Residue by residue: a nanobody against an HD domain-containing protein

The target is an HD domain-containing protein from Thermotogota, and the sequence below may be one domain of it. The binder is a nanobody, and residues are numbered sequentially along each chain as shown.

Target sequence: MAYATLVKELRRLAKLNVTDERAAHIAGSEDYAYRLCAKHRLPFDPVLIGVLAHDLFRDWPVERLRSVAKRSGMDANPYLERAPILYHGIIAGLFLERWRGELRSRPEIVEAVTHHSTGYPFRSYIGKILFIADSLEETRDYPGVWELRQIADSDYEKGYIAVLEHKIAYFLEKKYLLLPETVAAWNAAVTGEVWKV

Starting nanobody sequence: QVQLQESGGGLVQAGGSLRLSCAASGSIGEILWMGWYRQAPGKEREQVAGINSVGSTDYADSVKGRFTISRDNDTVYLQMNSLKPEDTAVYYCAADILYIDGGFRIKEYWGQGTQVTVSS

In silico complex, binder last:
Amino acid sequence: MAYATLVKELRRLAKLNVTDERAAHIAGSEDYAYRLCAKHRLPFDPVLIGVLAHDLFRDWPVERLRSVAKRSGMDANPYLERAPILYHGIIAGLFLERWRGELRSRPEIVEAVTHHSTGYPFRSYIGKILFIADSLEETRDYPGVWELRQIADSDYEKGYIAVLEHKIAYFLEKKYLLLPETVAAWNAAVTGEVWKV
Amino acid sequence: QVQLQESGGGLVQAGGSLRLSCAASGSIGEILWMGWYRQAPGKEREQVAGINSVGSTDYADSVKGRFTISRDNDTVYLQMNSLKPEDTAVYYCAADILYIDGGFRIKEYWGQGTQVTVSS
């Protein structure tokens, strides 16, 4: 395993910061991402780093997430202030980037973690697989999840698009805020071009 | 720097109860975990109980059902019920604290210990 020491440390850090329910979700995400990478012949180790890190701070109270984001040097972001739970992915991405030097050369892993909740015009399969696994792992039971799993199991690129579409449709129905990066992710998916946000 | 100050130790008869407290003070970052270890004379230090940053707890098998760990802000408590002579030890508070400044560093702190003695 290319990142064996880092993986061991991330598993310990998750225990320090997550509830039992979150731990089950992370384990389910790992299992799903592993099976998806194996089926599509994709390297798993970079995705594993993302899986272990993505929800590391998810169970922290929103006010703690805000405080850490500010102390980490983040500029005010009016979209995140209206959906402050999304700071958890951003903080996890900063953690990976700053905590260990070997991930400084892997911005695609940091990108995957940072945007795992919202979608993003991801540069590589790593972000797409993490997004799928987070949304479709076995503890998820929302309407339509079984159909989405079938699509993703068949073709992870189509699965990514289908999950993204499902999330956007839900947000539109509920009149929830759509982030600029989610719109950029959708536009990249339908045009085949990377759109800057 | 962080200081961990234990209190609540003492002498108690078998079957009795004690409540230990440990207050963290100083330059406190994000407390990831706080807990209790104990060391009896001639024995290795062992973890007794811990509580993580989101309230999840863990206990040594030897104390399950008798001891309860809880946390209020920067203070952790250990309620020790149905005490046995085998629980006699110095009890140490410990904490793992994350500092955001300087690259997300995690540092371990220890208290000085408090004596718990359980007589027959």
């Amino acid at each position: 395993m290319a990142y064996a020491t880092l993986v061991k440390e991330l598993r310990r850090l998750a225990k320090l910061n997550v509830t039992d329910e979150r731990a089950a979700h992370i384990a389910g995400s790992e299992d799903y991402a592993y099976r998806l990478c194996a089926k599509h012949r994709l390297p798993f180790d970079p995705v594993l780093i993302g899986v272990l890190a993505h929800d590391l701070f998810r169970d922290w109270p929103v006010e703690r997430l805000r405080s850490v984001a500010k102390r980490s040097g983040m500029d005010a972001n009016p979209y995140l202030e209206r959906a402050p739970i999304l700071y958890h992915g951003i903080i996890a991405g900063l953690f990976l980037e700053r905590w260990r030097g070997e991930l400084r050369s892997r911005p695609e892993i940091v990108e995957a973690v940072t945007h795992h909740s919202t979608g993003y015009p991801f540069r590589s399969y790593i972000g797409k697989i993490l997004f799928i696994a987070d949304s479709l792992e076995e503890t998820r039971d929302y309407p339509g999840v079984w159909e989405l799993r079938q699509i993703a199991d068949s073709d992870y690129e189509k699965g990514y698009i289908a999950v993204l579409e499902h999330k956007i449709a839900y947000f539109l129905e509920k009149k929830y805020l759509l982030l600029p990066e989610t719109v950029a992710a959708w536009n990249a998916a339908v045009t085949g071009e990377v759109w800057k946000v | 720097q962080v200081q961990l100050q234990e209190s609540g130790g003492g002498l108690v008869q078998a079957g009795g109860s004690l409540r230990l407290s440990c207050a963290a003070s100083g330059s406190i970052g994000e407390i990831l975990w706080m807990g209790w270890y104990r060391q009896a004379p001639g024995k290795e230090r062992e973890q007794v109980a811990g509580i993580n940053s989101v309230g999840s707890t863990d206990y040594a098998d030897s104390v399950k059902g008798r001891f309860t760990i809880s946390r209020d802000n920067d203070t952790v408590y250990l309620q020790m019920n149905s005490l046995k002579p085998e629980d006699t030890a110095v009890y140490y508070c410990a904490a793992d604290i994350l500092y955001i400044d300087g690259g997300f560093r995690i540092k371990e702190y220890w208290g000085q210990g408090t004596q718990v003695t359980v007589s027959s």

The structures and binding effects described here are all computed predictions; none of them has been measured.

The first trial makes the swap V54L in the nanobody's CDR2, with the starting design as the parent, meaning the best design so far. What V54L is predicted to produce, where the target is concerned, is weaker binding. In the parent, V54 sits against the target's N17, V18, T19 and D59, where a helix end meets nearby loops. L54 keeps only V18 and D59. Next door, the binder's S53 loses its hydrogen bonds to the target's N17 and W60 and gains one to R64. Leucine is as greasy as valine but longer and differently branched, so the likely problem is fit rather than polarity. The parent keeps V54.

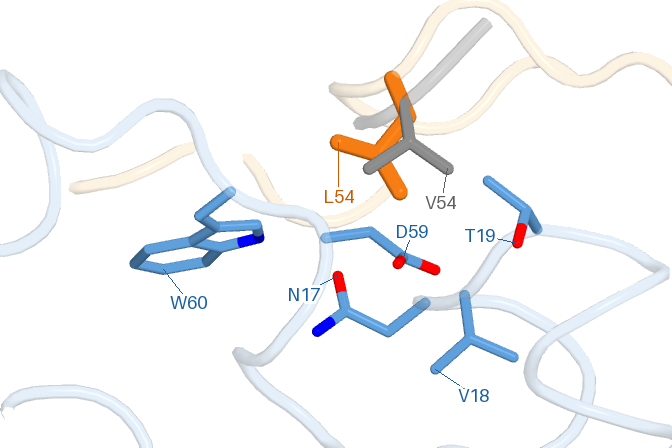
V54L in close-up, with the old side chain gray, the new one orange and the target's N17, V18, T19, D59 and W60 in blue. Each close-up shows one of several predicted models, with close polar atoms joined by dashes; the discussion ignores those that don't recur across predictions.

The next trial turns to CDR1 and the swap L32T. The affinity conferred by L32T is predicted to trail that of the parent. L32 lies against the target's W60, a large aromatic residue in a loop, and gives it a greasy partner. T32 makes only slight contact with W60 and with the target's L16 and N17. Threonine is smaller and more polar than leucine, so it probably offers this surface less hydrophobic contact. The parent keeps L32.

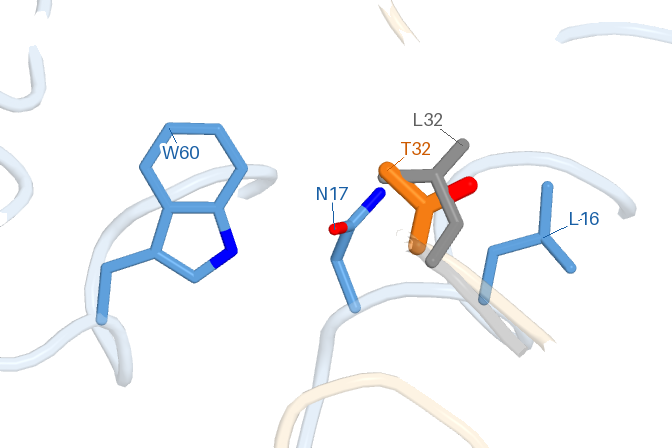
L32T in close-up, with the target's L16, N17 and W60.

Back in CDR2, the following trial makes the swap V54W. The predicted verdict on V54W is greatly reduced binding. The valine it replaces touches the target's N17, V18, T19 and D59. For W54, the model settles on no clear placement, so no replacement contacts can be named with confidence. Tryptophan is far bulkier than valine, and a reasonable inference is that this spot cannot easily take in so large a ring system. V54 stays in the parent.

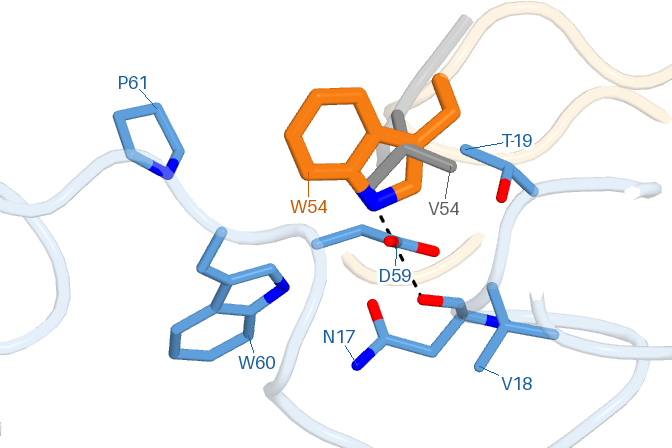
V54W in close-up, with the target's N17, V18, T19, D59, W60 and P61.

In CDR1 again, the trial is L32F. So, the L32F variant versus the parent: they are predicted to bind about the same. L32 rests on the target's W60. F32 keeps that contact and adds the target's L13, N17 and F57, so the new side chain reaches more of the surface without any clear predicted benefit. Phenylalanine is also hydrophobic, which may be why it can stand in for leucine. The contacts do not show why the extra ones bring no gain. With no improvement to carry forward, the parent retains L32.

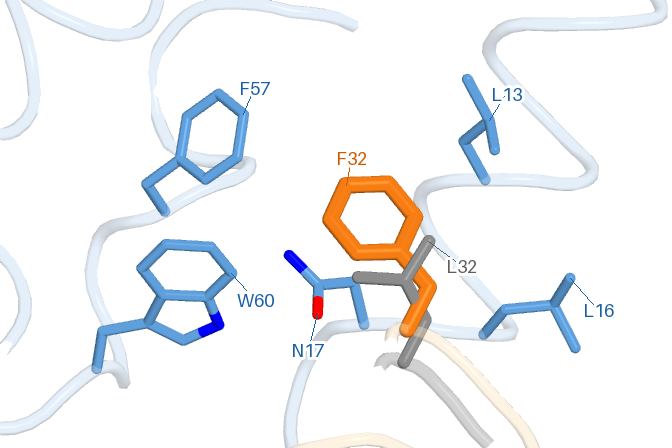
L32F in close-up, with the target's L13, L16, N17, F57 and W60.

The same CDR1 position then receives an acidic side chain, in the swap L32D. The entry for this variant reads: L32D, predicted to be strongly destabilizing for binding. Leucine's contact with the target's W60 is no longer there to rely on, because the model finds no dependable position for D32. Aspartate is short and negatively charged, so it is poorly suited to replace a greasy contact with an aromatic residue. The target does have a basic residue, R64, in this region, but no salt bridge to it is seen. The parent goes on with L32.

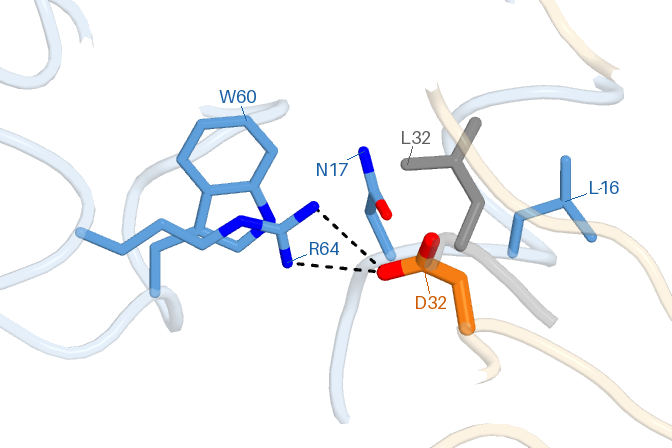
L32D in close-up, with the target's L16, N17, W60 and R64.

The next trial places a different aromatic residue in CDR2, with the swap V54Y. Under V54Y, binding to the target is predicted to be worse. The parent's valine touches the target's N17, V18, T19 and D59, while Y54 has no clearly resolved placement. Tyrosine brings both a large ring and a hydroxyl group. Its size is the likelier difficulty, since it is much larger than the valine it replaces, though the uncertain placement leaves the details open. V54 remains in the parent.

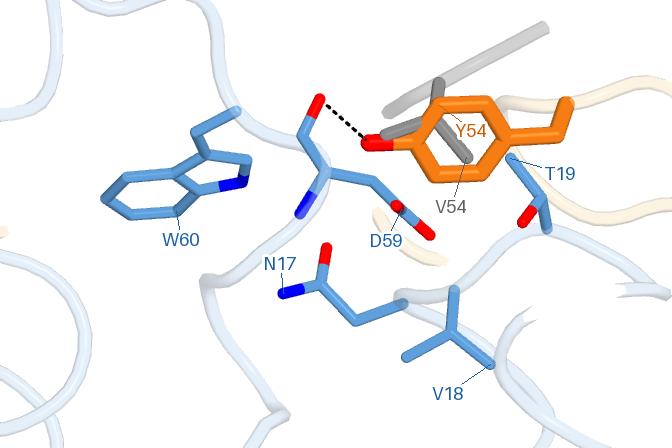
V54Y in close-up, with the target's N17, V18, T19, D59 and W60.

CDR3 comes next, with the swap L98M. What L98M is predicted to produce, where the target is concerned, is tighter binding. In the parent, L98 only grazes the target's F57 and W60. M98 settles firmly against both and also reaches F95, on another of the target's helices. Methionine is hydrophobic like leucine, but its unbranched chain is longer and more flexible, which plausibly lets it make better use of these aromatic neighbours. The swap is carried forward, so the parent now has M98.

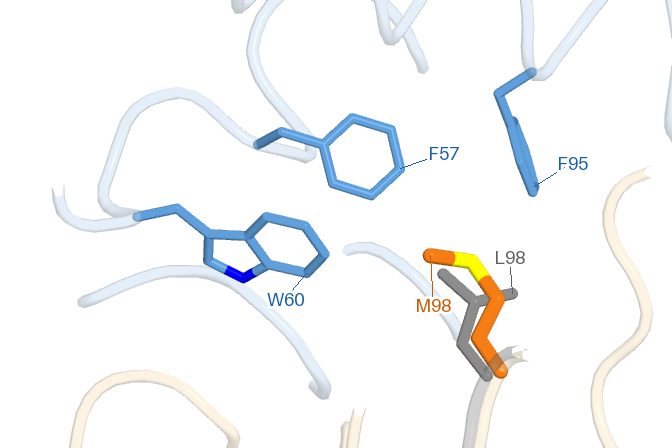
L98M in close-up, with the target's F57, W60 and F95.

Two residues further along CDR3, the trial is I100S, made on the parent with M98. The affinity conferred by I100S is predicted to exceed that of the parent. I100 lies against the target's V68, R71 and S72, all on one helix, and S100 keeps only light contact with them. Looking at this position alone, one would expect a loss. Elsewhere in the loop, however, the binder's F104 gains contacts with the target's V68, S72 and W99. One inference is that the smaller serine makes room for F104 to spread over the greasy surface. The parent now carries both M98 and S100.

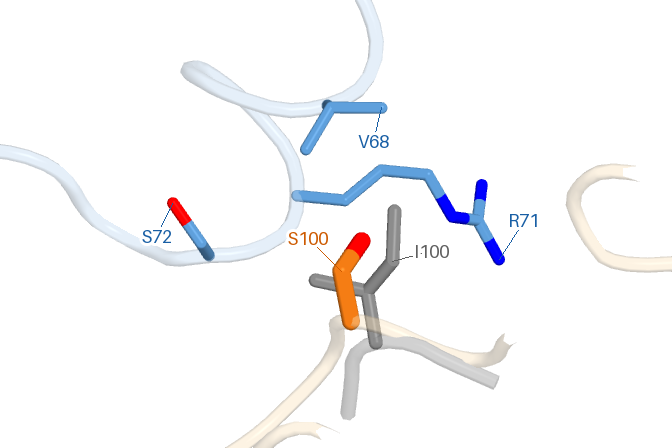
I100S in close-up, with the target's V68, R71 and S72.

At the start of CDR3, the next trial is D96F. The predicted verdict on D96F is improved binding. D96 forms a salt bridge with the target's R12. F96 gives that up and lies against the target's L16 instead, exchanging a charged pairing for a hydrophobic one. Phenylalanine is a natural partner for leucine, which may help, but the contacts alone do not show why this one should outweigh a salt bridge. F96 joins M98 and S100 in the parent.

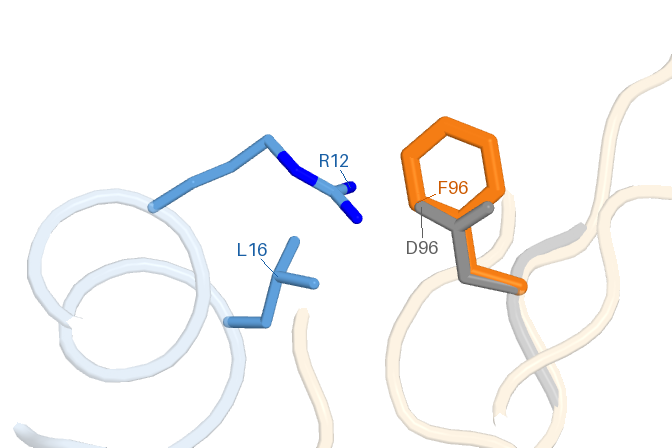
D96F in close-up, with the target's R12 and L16.

The neighbouring CDR3 residue is changed in the following trial, I97V. So, the I97V variant versus the parent: they are predicted to bind about the same. I97 has no lasting contact with the target, and neither does V97. The model does show the binder's S100 gaining a hydrogen bond to the target's R71, yet no clear predicted gain comes with it. Isoleucine and valine are both branched and hydrophobic, and differ little in size, so a small effect away from the contact surface is unsurprising. The parent keeps I97.

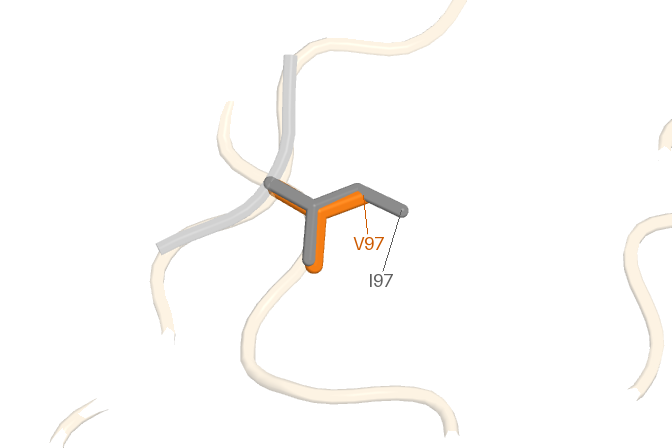
I97V in close-up, where no target residue is close enough to be drawn.

CDR2 is visited again with the swap V54I. The entry for this variant reads: V54I, predicted to be roughly neutral for binding. I54 touches the same four target residues as V54: N17, V18, T19 and D59. Isoleucine branches close to the backbone just as valine does, which may be how it preserves the fit while adding a little bulk. Two contacts disappear elsewhere: the hydrogen bond from the binder's N52 to the backbone of the target's V18, and the contact between the binder's F96 and the target's L16. The overall prediction barely moves, and V54 stays in the parent.

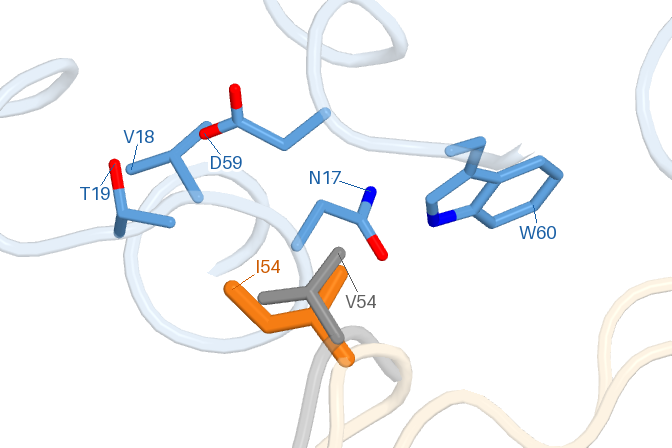
V54I in close-up, with the target's N17, V18, T19, D59 and W60.

Late in CDR3, the next trial makes the swap D101N. Under D101N, binding to the target is predicted to be almost unaffected. D101 makes only slight contact with the target's R71, and N101 does the same. The swap removes a negative charge beside a positively charged arginine, which could have mattered had the two been firmly paired. Here the contact is light both before and after, so the charge probably contributes little. The parent keeps D101.

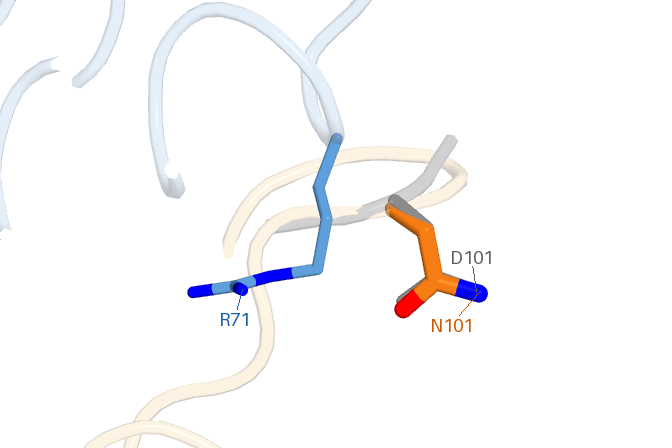
D101N in close-up, with the target's R71.

The methionine in CDR3 is now replaced by a shorter side chain, in the swap M98V. What M98V is predicted to produce, where the target is concerned, is far weaker binding. In the parent, M98 reaches the target's F57, W60, V68 and F95. V98 retains only a slight touch on W60. Losses appear beyond the position too: the binder's L32 comes away from the target's L16 and W60, and its S53 loses a hydrogen bond to the backbone of L16. Valine is still hydrophobic, so the likely shortfall is reach. The parent keeps M98.

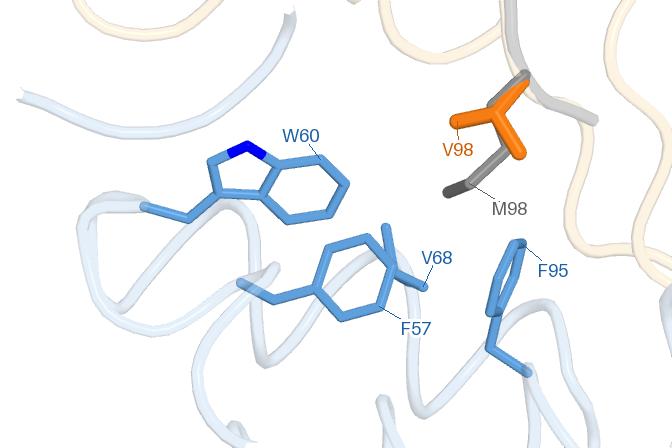
M98V in close-up, with the target's F57, W60, V68 and F95.

In CDR2, the trial that follows is V54K. The affinity conferred by V54K is predicted to trail that of the parent by a wide margin. V54's contacts with the target's N17, V18, T19 and D59 have no dependable replacement, because the model gives K54 no clear placement. Lysine is long and positively charged. The acidic D59 is nearby, but no salt bridge to it is seen, and the swap gives up a compact hydrophobic side chain that fits. V54 remains in the parent.

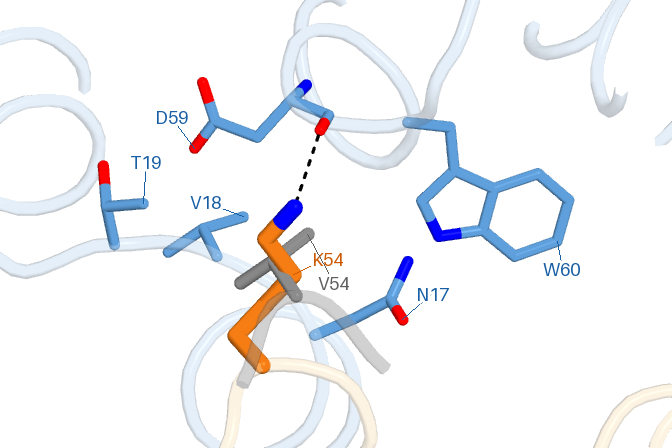
V54K in close-up, with the target's N17, V18, T19, D59 and W60.

Near the end of CDR3, the next trial is I106F. The predicted verdict on I106F is essentially unchanged binding. I106 lies against the target's L13 and F95, and F106 keeps both while adding W99. Against that gain, the binder's M98 loses its contact with F95, and its F104 loses the one with S72. The larger aromatic ring is tolerated, and the gains and losses may roughly cancel. The parent keeps I106.

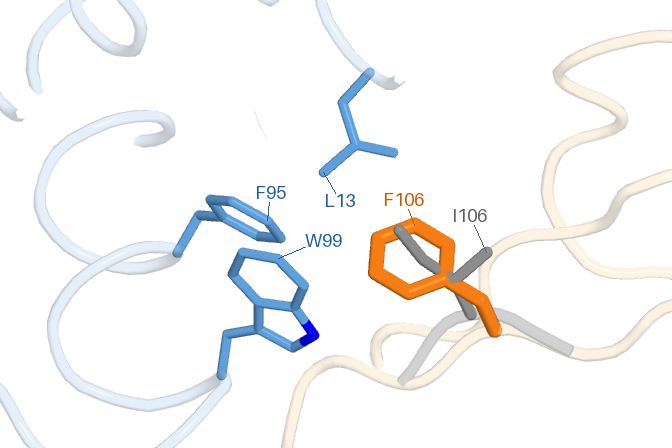
I106F in close-up, with the target's L13, F95 and W99.

The best design overall is therefore the parent with D96F, L98M and I100S, all in CDR3. It is predicted to bind far better than the starting nanobody.

Final nanobody sequence: QVQLQESGGGLVQAGGSLRLSCAASGSIGEILWMGWYRQAPGKEREQVAGINSVGSTDYADSVKGRFTISRDNDTVYLQMNSLKPEDTAVYYCAAFIMYSDGGFRIKEYWGQGTQVTVSS

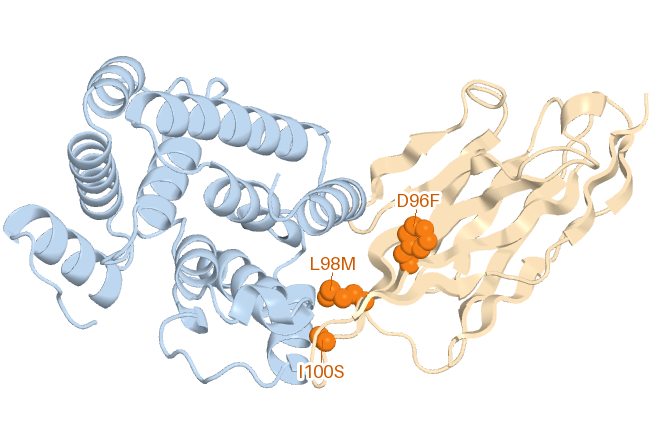
The whole final complex, with the target in pale blue, the nanobody in pale orange and the side chains at 96, 98 and 100 as orange spheres.

What this target wants from a binder, as far as these predictions go, is a well-fitted hydrophobic surface supported by a few polar contacts. At position 98, the predictions favor a long, flexible, greasy side chain: methionine does better than leucine and much better than valine, and it meets the target's F57, W60, V68 and F95. At position 32, they favor a sizeable hydrophobic residue beside W60. Leucine and phenylalanine are about equal, threonine is weaker and aspartate much weaker.

Position 54 calls for a compact side chain that branches near the backbone. Valine and isoleucine are close to interchangeable, while leucine, tyrosine, tryptophan and lysine are all predicted to cost affinity, the last two most heavily. Greasiness alone is not enough there.

At position 96, phenylalanine against the target's L16 is favored over aspartate paired with R12, though the reason is not fully clear. At position 100, small serine is favored over isoleucine, perhaps because it lets F104 cover more of the target. Position 106 accepts either isoleucine or phenylalanine. Swaps at 97 and 101, where contact is absent or slight, change little.

E30, which forms salt bridges with the target's R64 and R71, and N52 and S53, which hydrogen-bond around the target's K15 to V18, also belong to the final modelled interface. They were never swapped, so their importance is suggested by their contacts alone. The predictions favor keeping the greasy contacts around W60 and F95, avoiding charge at positions 32 and 54, avoiding bulk at 54, and not assuming that an added contact will bring added affinity.